Mutating a minibinder against a DUF3791 protein

The target is a DUF3791 domain-containing protein from Bacteroidales.

Target sequence: MSEDGKMAMQANKSANVIKAICELYGVSLQEAVDAYYQSDTSELIEDGVADLQCRSDKYLATIIWEEHNEGKRIY

Starting minibinder: MSKEEKLLRELITLAFLYRKETGEKEPSSPISKKEIEEAVKYAVKKAGIPEKKAKKLLKLVFEAESQEELIKEFKKIMN

Every structure and every effect on binding described here comes from computation rather than measurement.

1. The first mutant carries Y42K and V44L, and its predicted affinity is about that of the starting design, which remains our reference, the best design so far. Binder Tyr42, in helix 2, lies against target Gln30 and Asp34. Lysine keeps the Gln30 contact and forms a salt bridge with Asp34, apparently an even trade. Position 44 makes no lasting contact either way.

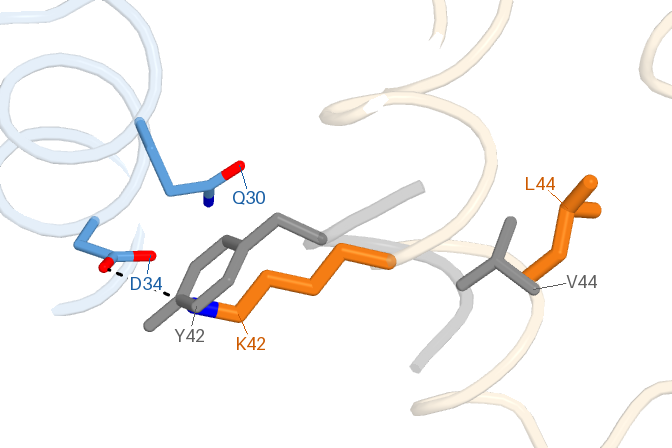
Y42K and V44L beside target Gln30 and Asp34, with old side chains gray, new ones orange and target residues blue. Here and below, any dashes link polar atoms that lie close in one sampled model; the text goes by what most predictions agree on, which may be fewer bonds.

2. F16Y, E38N and A39G together are disfavored by the calculation. In the reference, binder Phe16 rests on target Asn12 and Ala15, binder Ala39 meets target Leu29 and Gln30, and binder Glu38 grazes that glutamine. The mutant cannot be placed reliably, though glycine may loosen helix 2.

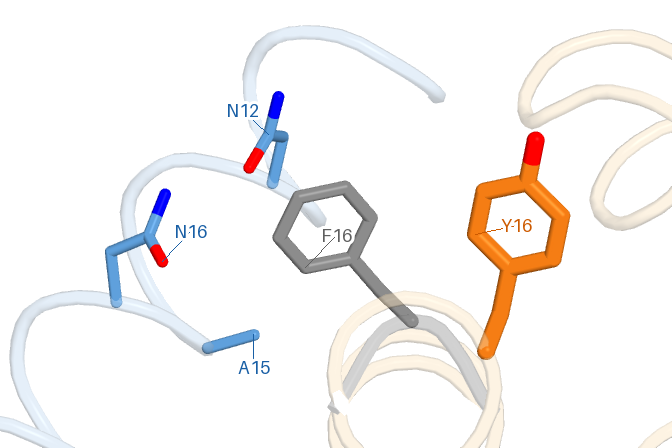
F16Y with target Asn12, Ala15 and Asn16.

3. With R9M, E10W and K75R, predicted affinity falls sharply. Binder Arg9 and Glu10 normally touch target Tyr37, and the arginine pairs with target Glu46, while binder Lys75 has no steady partner. No dependable complex emerges, but methionine could not keep that salt bridge.

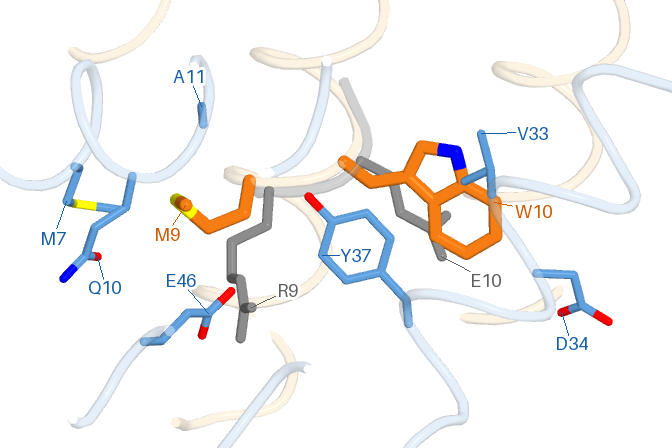
R9M and E10W amid target residues including Met7, Tyr37 and Glu46.

4. The mutant with L14R and Q67Y is predicted to bind far more weakly. The reference sets Leu14 against target Leu29 and Gln67 against target Ala8. The new arrangement is uncertain; putting a charge into a leucine-to-leucine contact is one plausible cost.

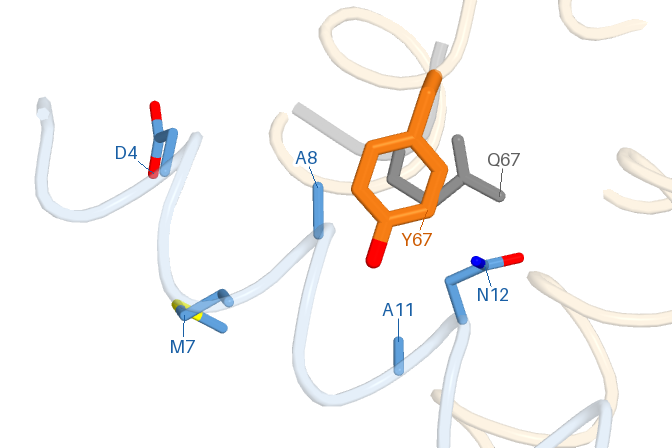
Q67Y near target Asp4, Met7 and Ala8.

5. For L17V and Q67K, the predicted effect is strongly negative. Binder Leu17 reaches target Ala15 and Lys19, and valine is shorter and less suited to a helix. Without a trustworthy model, that possible loss cannot be separated from the new charge at position 67, formerly beside target Ala8.

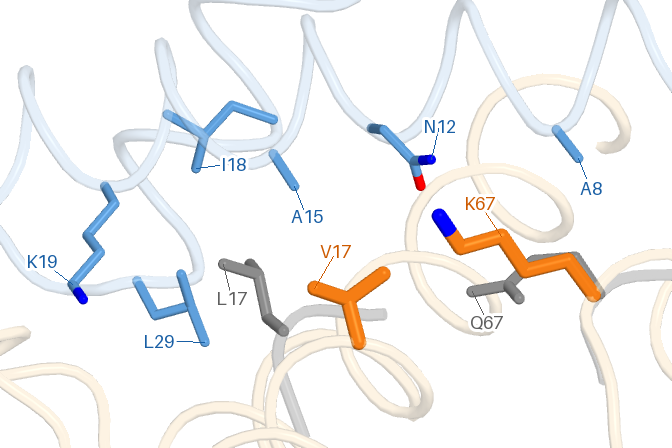
Q67K and L17V laid onto the reference pose, with target Ala8, Ala15, Lys19 and Leu29.

6. K46N, E68T and I71H are computed to be highly unfavorable. Asparagine cannot keep the salt bridge from binder Lys46 to target Asp34, and histidine is more polar than the isoleucine touching target Met7. Binder Glu68 has no stable contact to lose. The mutant's placement is unresolved, so the cause stays open.

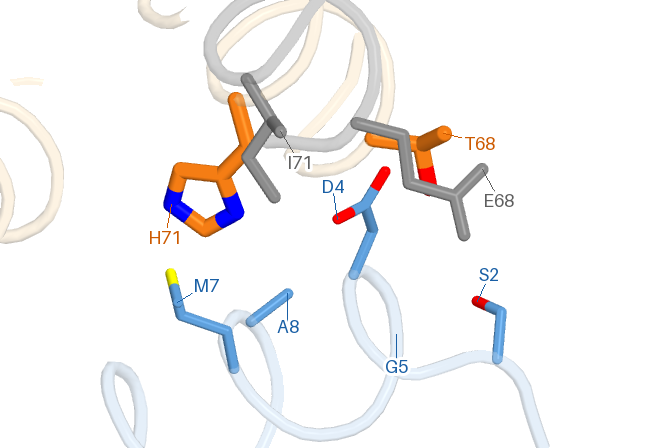
I71H and E68T laid onto the reference pose, near target Asp4, Met7 and Ala8.

7. Predicted affinity falls with M1I and R9M. Binder residue 1 only brushes the target in either form. Binder Met9 settles on target Met7, giving up arginine's links to target Tyr37 and Glu46. The binder shifts, and its Ile12 leaves target Met7, suggesting that arginine helps position helix 1.

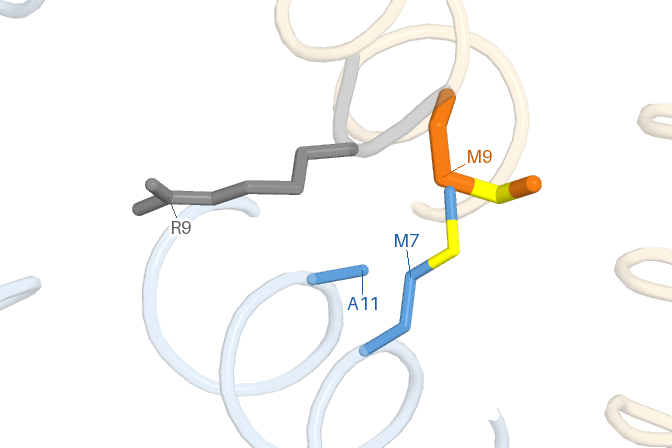
R9M with target Met7 and Ala11, the old binder laid onto the new pose.

8. E21K with I36G is strongly disfavored by the calculation. Binder Glu21 pairs with target Lys19, and binder Ile36 just reaches target Leu29. No clear binding mode is found. Charge repulsion at the lysine, a helix weakened by glycine, or both could be responsible.

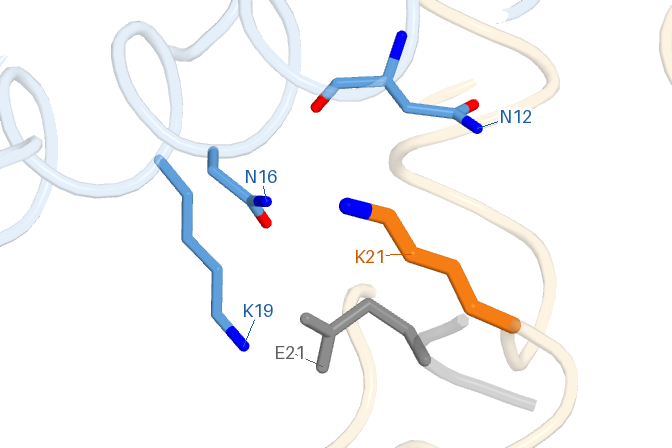
E21K laid onto the reference pose, with target Asn12, Asn16 and Lys19.

9. Combining E10K, S28K and S29V makes predicted affinity fall steeply. In the reference, Glu10 touches target Tyr37, while the binder's loop serines contact target Lys19, Ser28 through a hydrogen bond. The mutant's geometry is unreliable, but added positive charge near that lysine may be unwelcome.

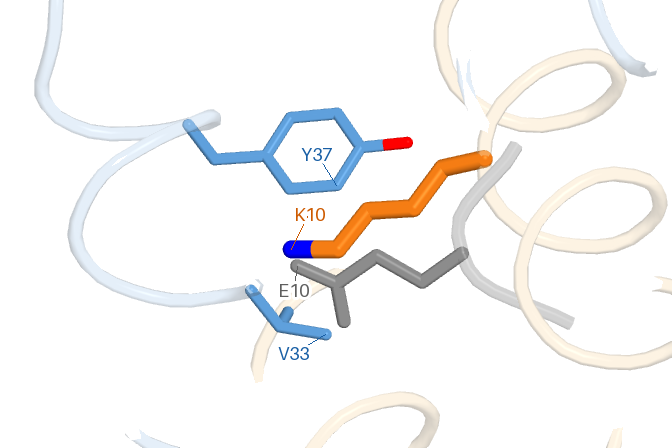
E10K beside target Val33 and Tyr37.

10. R9W and F16L have a negative predicted effect. Tryptophan lies on target Met7 and Ala11 and hydrogen-bonds to the methionine's backbone, but binder Leu16 holds no steady contact. The binder shifts: its Lys6 picks up target Glu46, while its Thr13 loses a hydrogen bond to target Tyr37. The gains apparently fail to cover the losses.

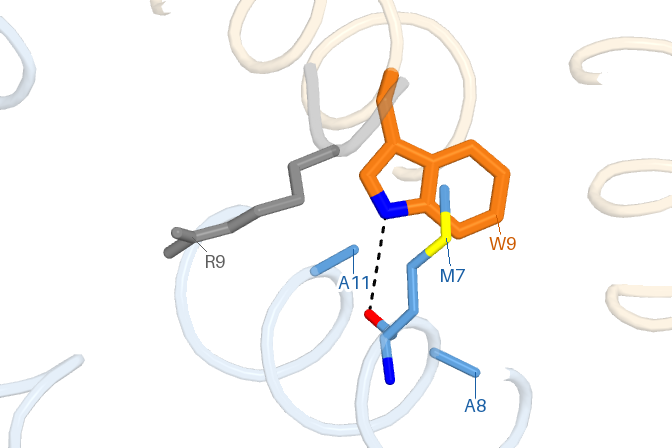
R9W with target Met7, Ala8 and Ala11, the old binder laid onto the new pose.

11. A mutant carrying F16R, I36A and Y42F is predicted to bind more weakly. Binder Arg16 meets target Ala11 and Asn12, and positions 36 and 42 keep their partners. The cost may lie elsewhere, since binder Glu21 and Ile31 both let go of target Lys19.

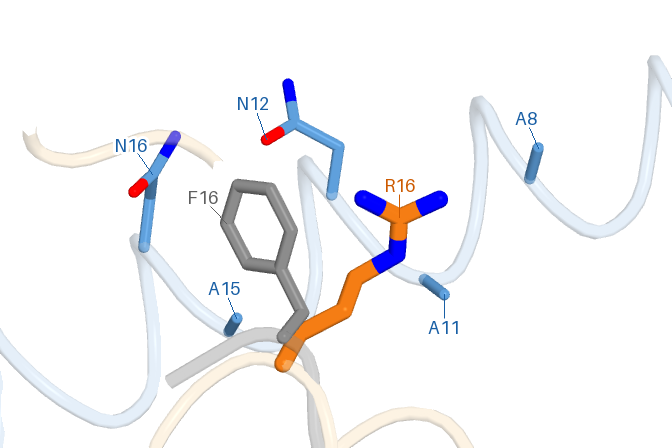
F16R among target residues including Ala11, Asn12 and Ala15.

12. F16S and S28E leave predicted affinity essentially unchanged, so the start remains the reference. Serine gives up most of the ring's packing, and position 28 loses its hydrogen bond to target Lys19. Binder Leu17 gains target Leu29, which may compensate.

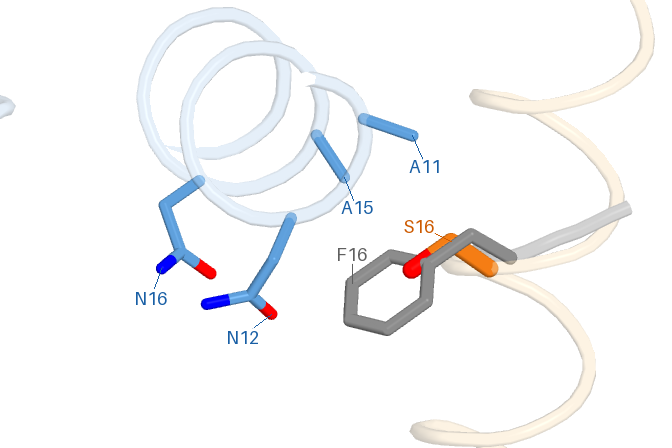
F16S with target Ala11, Asn12, Ala15 and Asn16.

13. With I12L, S32T and Y42K, predicted affinity rises sharply, and this mutant becomes the reference. Binder Leu12 touches target Met7 as isoleucine does, position 32 stays out of steady contact, and binder Lys42 trades packing for a salt bridge with target Asp34. Along helix 1, binder Phe16, Leu17 and Lys20 gain target Ala8, Leu29 and Asn12, respectively, although a few other contacts lapse. A better seated helix is a possible explanation, but no mutation is isolated, and Y42K also appears in the neutral first mutant.

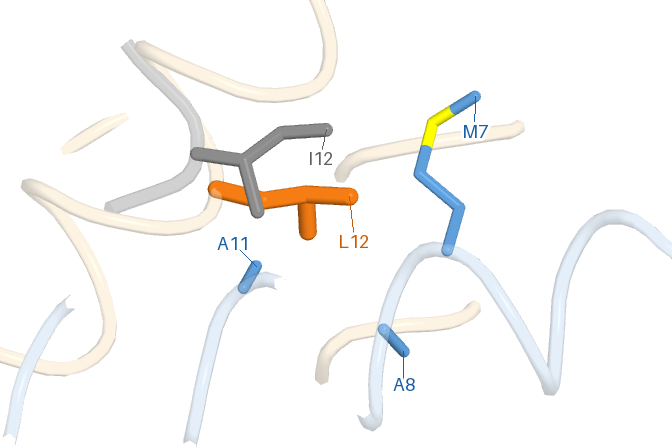
I12L beside target Met7, Ala8 and Ala11.

14. E21I and V44L are favored by the calculation, and both are carried forward. Position 21 loses its salt bridge to target Lys19, and neither new side chain steadily touches the target. Binder Lys42 gains target Gln30, but the contacts do not really explain the improvement.

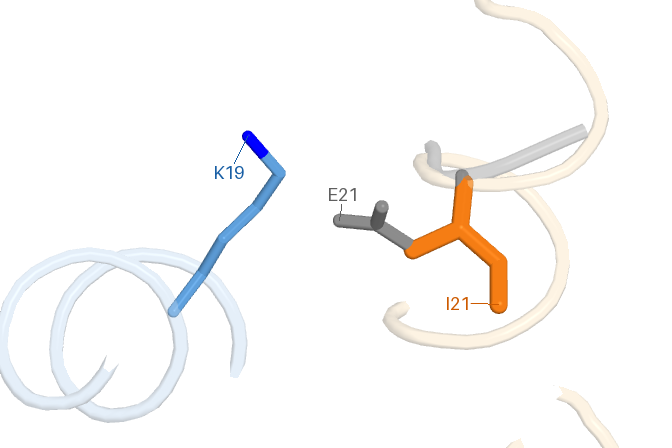
E21I with target Lys19.

15. Adding E24R, K46N and L70F gives a mutant predicted to bind more tightly, which becomes the reference. None of the new residues holds a target contact, and by now neither does the outgoing Lys46 or Leu70. Binder Glu24 pairs with target Lys19 but sits near target Glu23; in the mutant, binder Glu26 takes over both relationships. Binder Leu12 moves from target Met7 to Ala8 and Ala11, and binder Thr13 loses its hydrogen bond to target Tyr37. The benefit seems indirect.

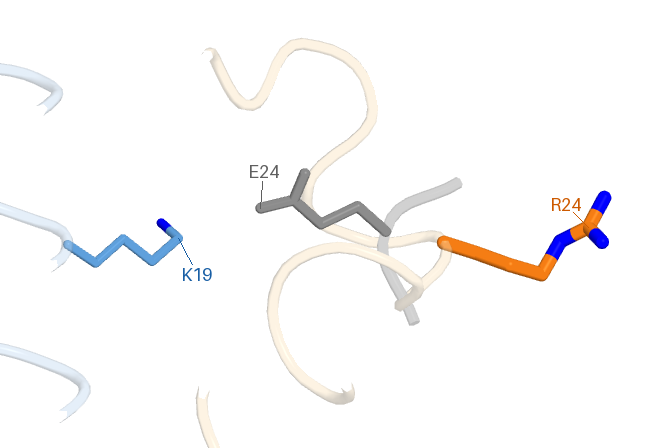
E24R with target Lys19.

16. T13L, F16L and A39L are computed to be unfavorable. Binder Leu13 adds packing on target Ile18 and Tyr37, and binder Leu39 on target Gln30 and Val33. However, threonine's hydrogen bond to the backbone of target Ala11 goes, position 16 loses target Ala8, and binder Glu26 releases target Lys19. Extra hydrophobic contact seems a poor substitute here.

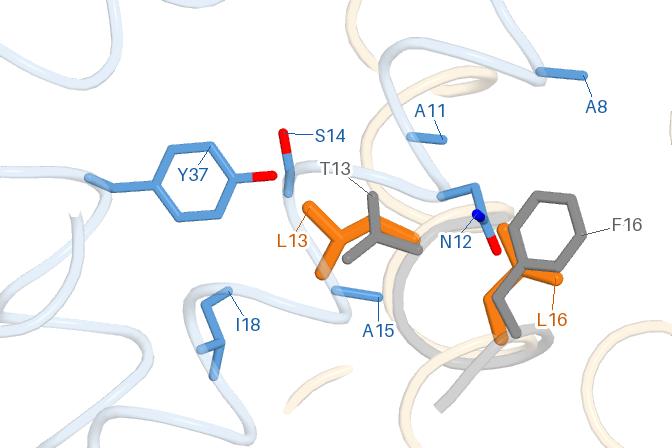
T13L and F16L with target residues including Ala8, Ala11, Ile18 and Tyr37.

17. For E5D, R9Y and I31L, the predicted effect is negative. Position 5 keeps target Met7. Tyrosine packs broadly and hydrogen-bonds to target Gln10 and Ser14, leaving binder Lys6 to pair with target Glu46. Binder Leu31 loses isoleucine's hold on target Lys19, Cys22 and Leu29, so side-chain shape in this loop may matter. The binder's Thr13 hydrogen bond and Glu26 salt bridge also disappear.

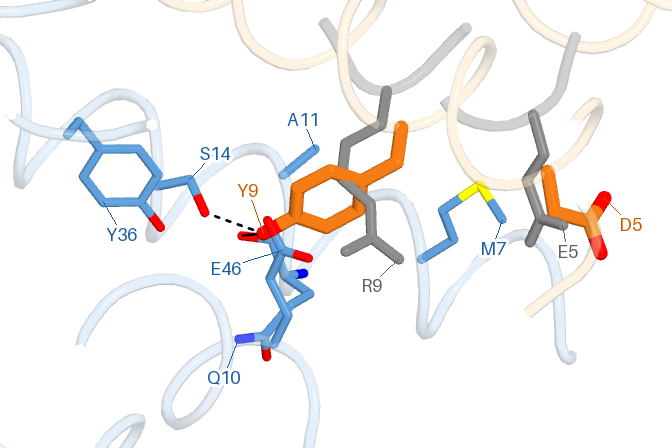
R9Y and E5D near target Met7, Gln10, Ser14 and Glu46.

18. Predicted affinity falls with R9K, T13L and Q67L. Lysine preserves arginine's bonds to target Gln10 and Glu46, and position 67 still touches target Ala8. Binder Leu13 again exchanges a backbone hydrogen bond for packing, and binder Glu10 again loses target Tyr37. The repetition casts suspicion on T13L without isolating it.

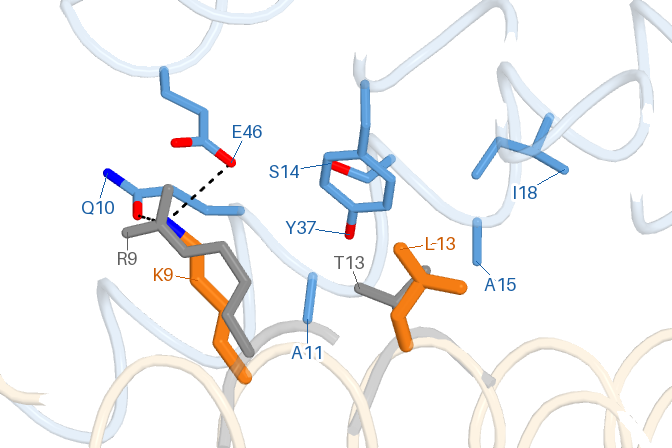
T13L and R9K with target residues including Gln10, Ala11, Tyr37 and Glu46.

The best design overall is mutant 15, predicted to bind far more tightly than the start. It carries I12L, E21I, E24R, S32T, Y42K, V44L, K46N and L70F, and its interface is modelled with confidence.

Final minibinder: MSKEEKLLRELLTLAFLYRKITGRKEPSSPITKKEIEEAVKKALKNAGIPEKKAKKLLKLVFEAESQEEFIKEFKKIMN

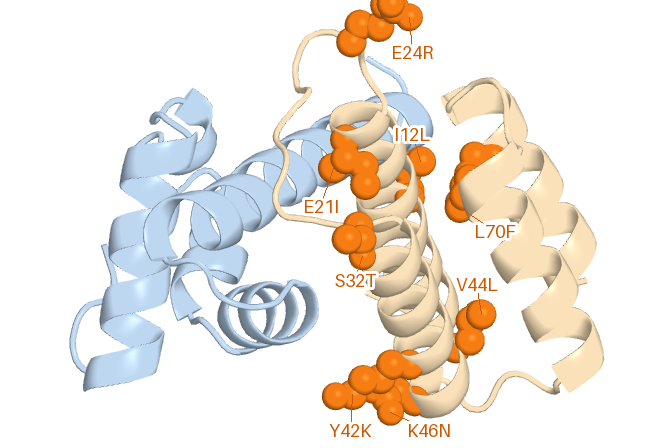
The whole final complex, with the target pale blue, the binder pale orange and side chains that differ from the start as orange spheres.

So what does this target want? The predictions favor a binder whose first helix combines hydrophobic packing with well placed polar groups. Its Leu12 and Phe16 cover target Ala8 and Ala11, and its Leu17 reaches target Lys19 and Leu29. Among these, binder Arg9 bonds to target Gln10 and Glu46, the small polar Thr13 to the backbone of target Ala11, and binder Lys20 to target Asn12 and Asn16. Beyond that helix, the favored design offers target Lys19 an acidic partner, surrounds target Leu29 with its own Ile31, Glu35 and Ile36, and meets target Asp4 with its Ile71 and Lys75.

The predictions disfavor mutants that replace binder Arg9, put leucine at 13 or 31, introduce glycine into helix 2, or place positive charge at 14, 21 or 28. The ring at binder position 16 and the salt bridge from position 21 appear dispensable in some settings. Because every mutant combines mutations, each of these preferences remains an inference.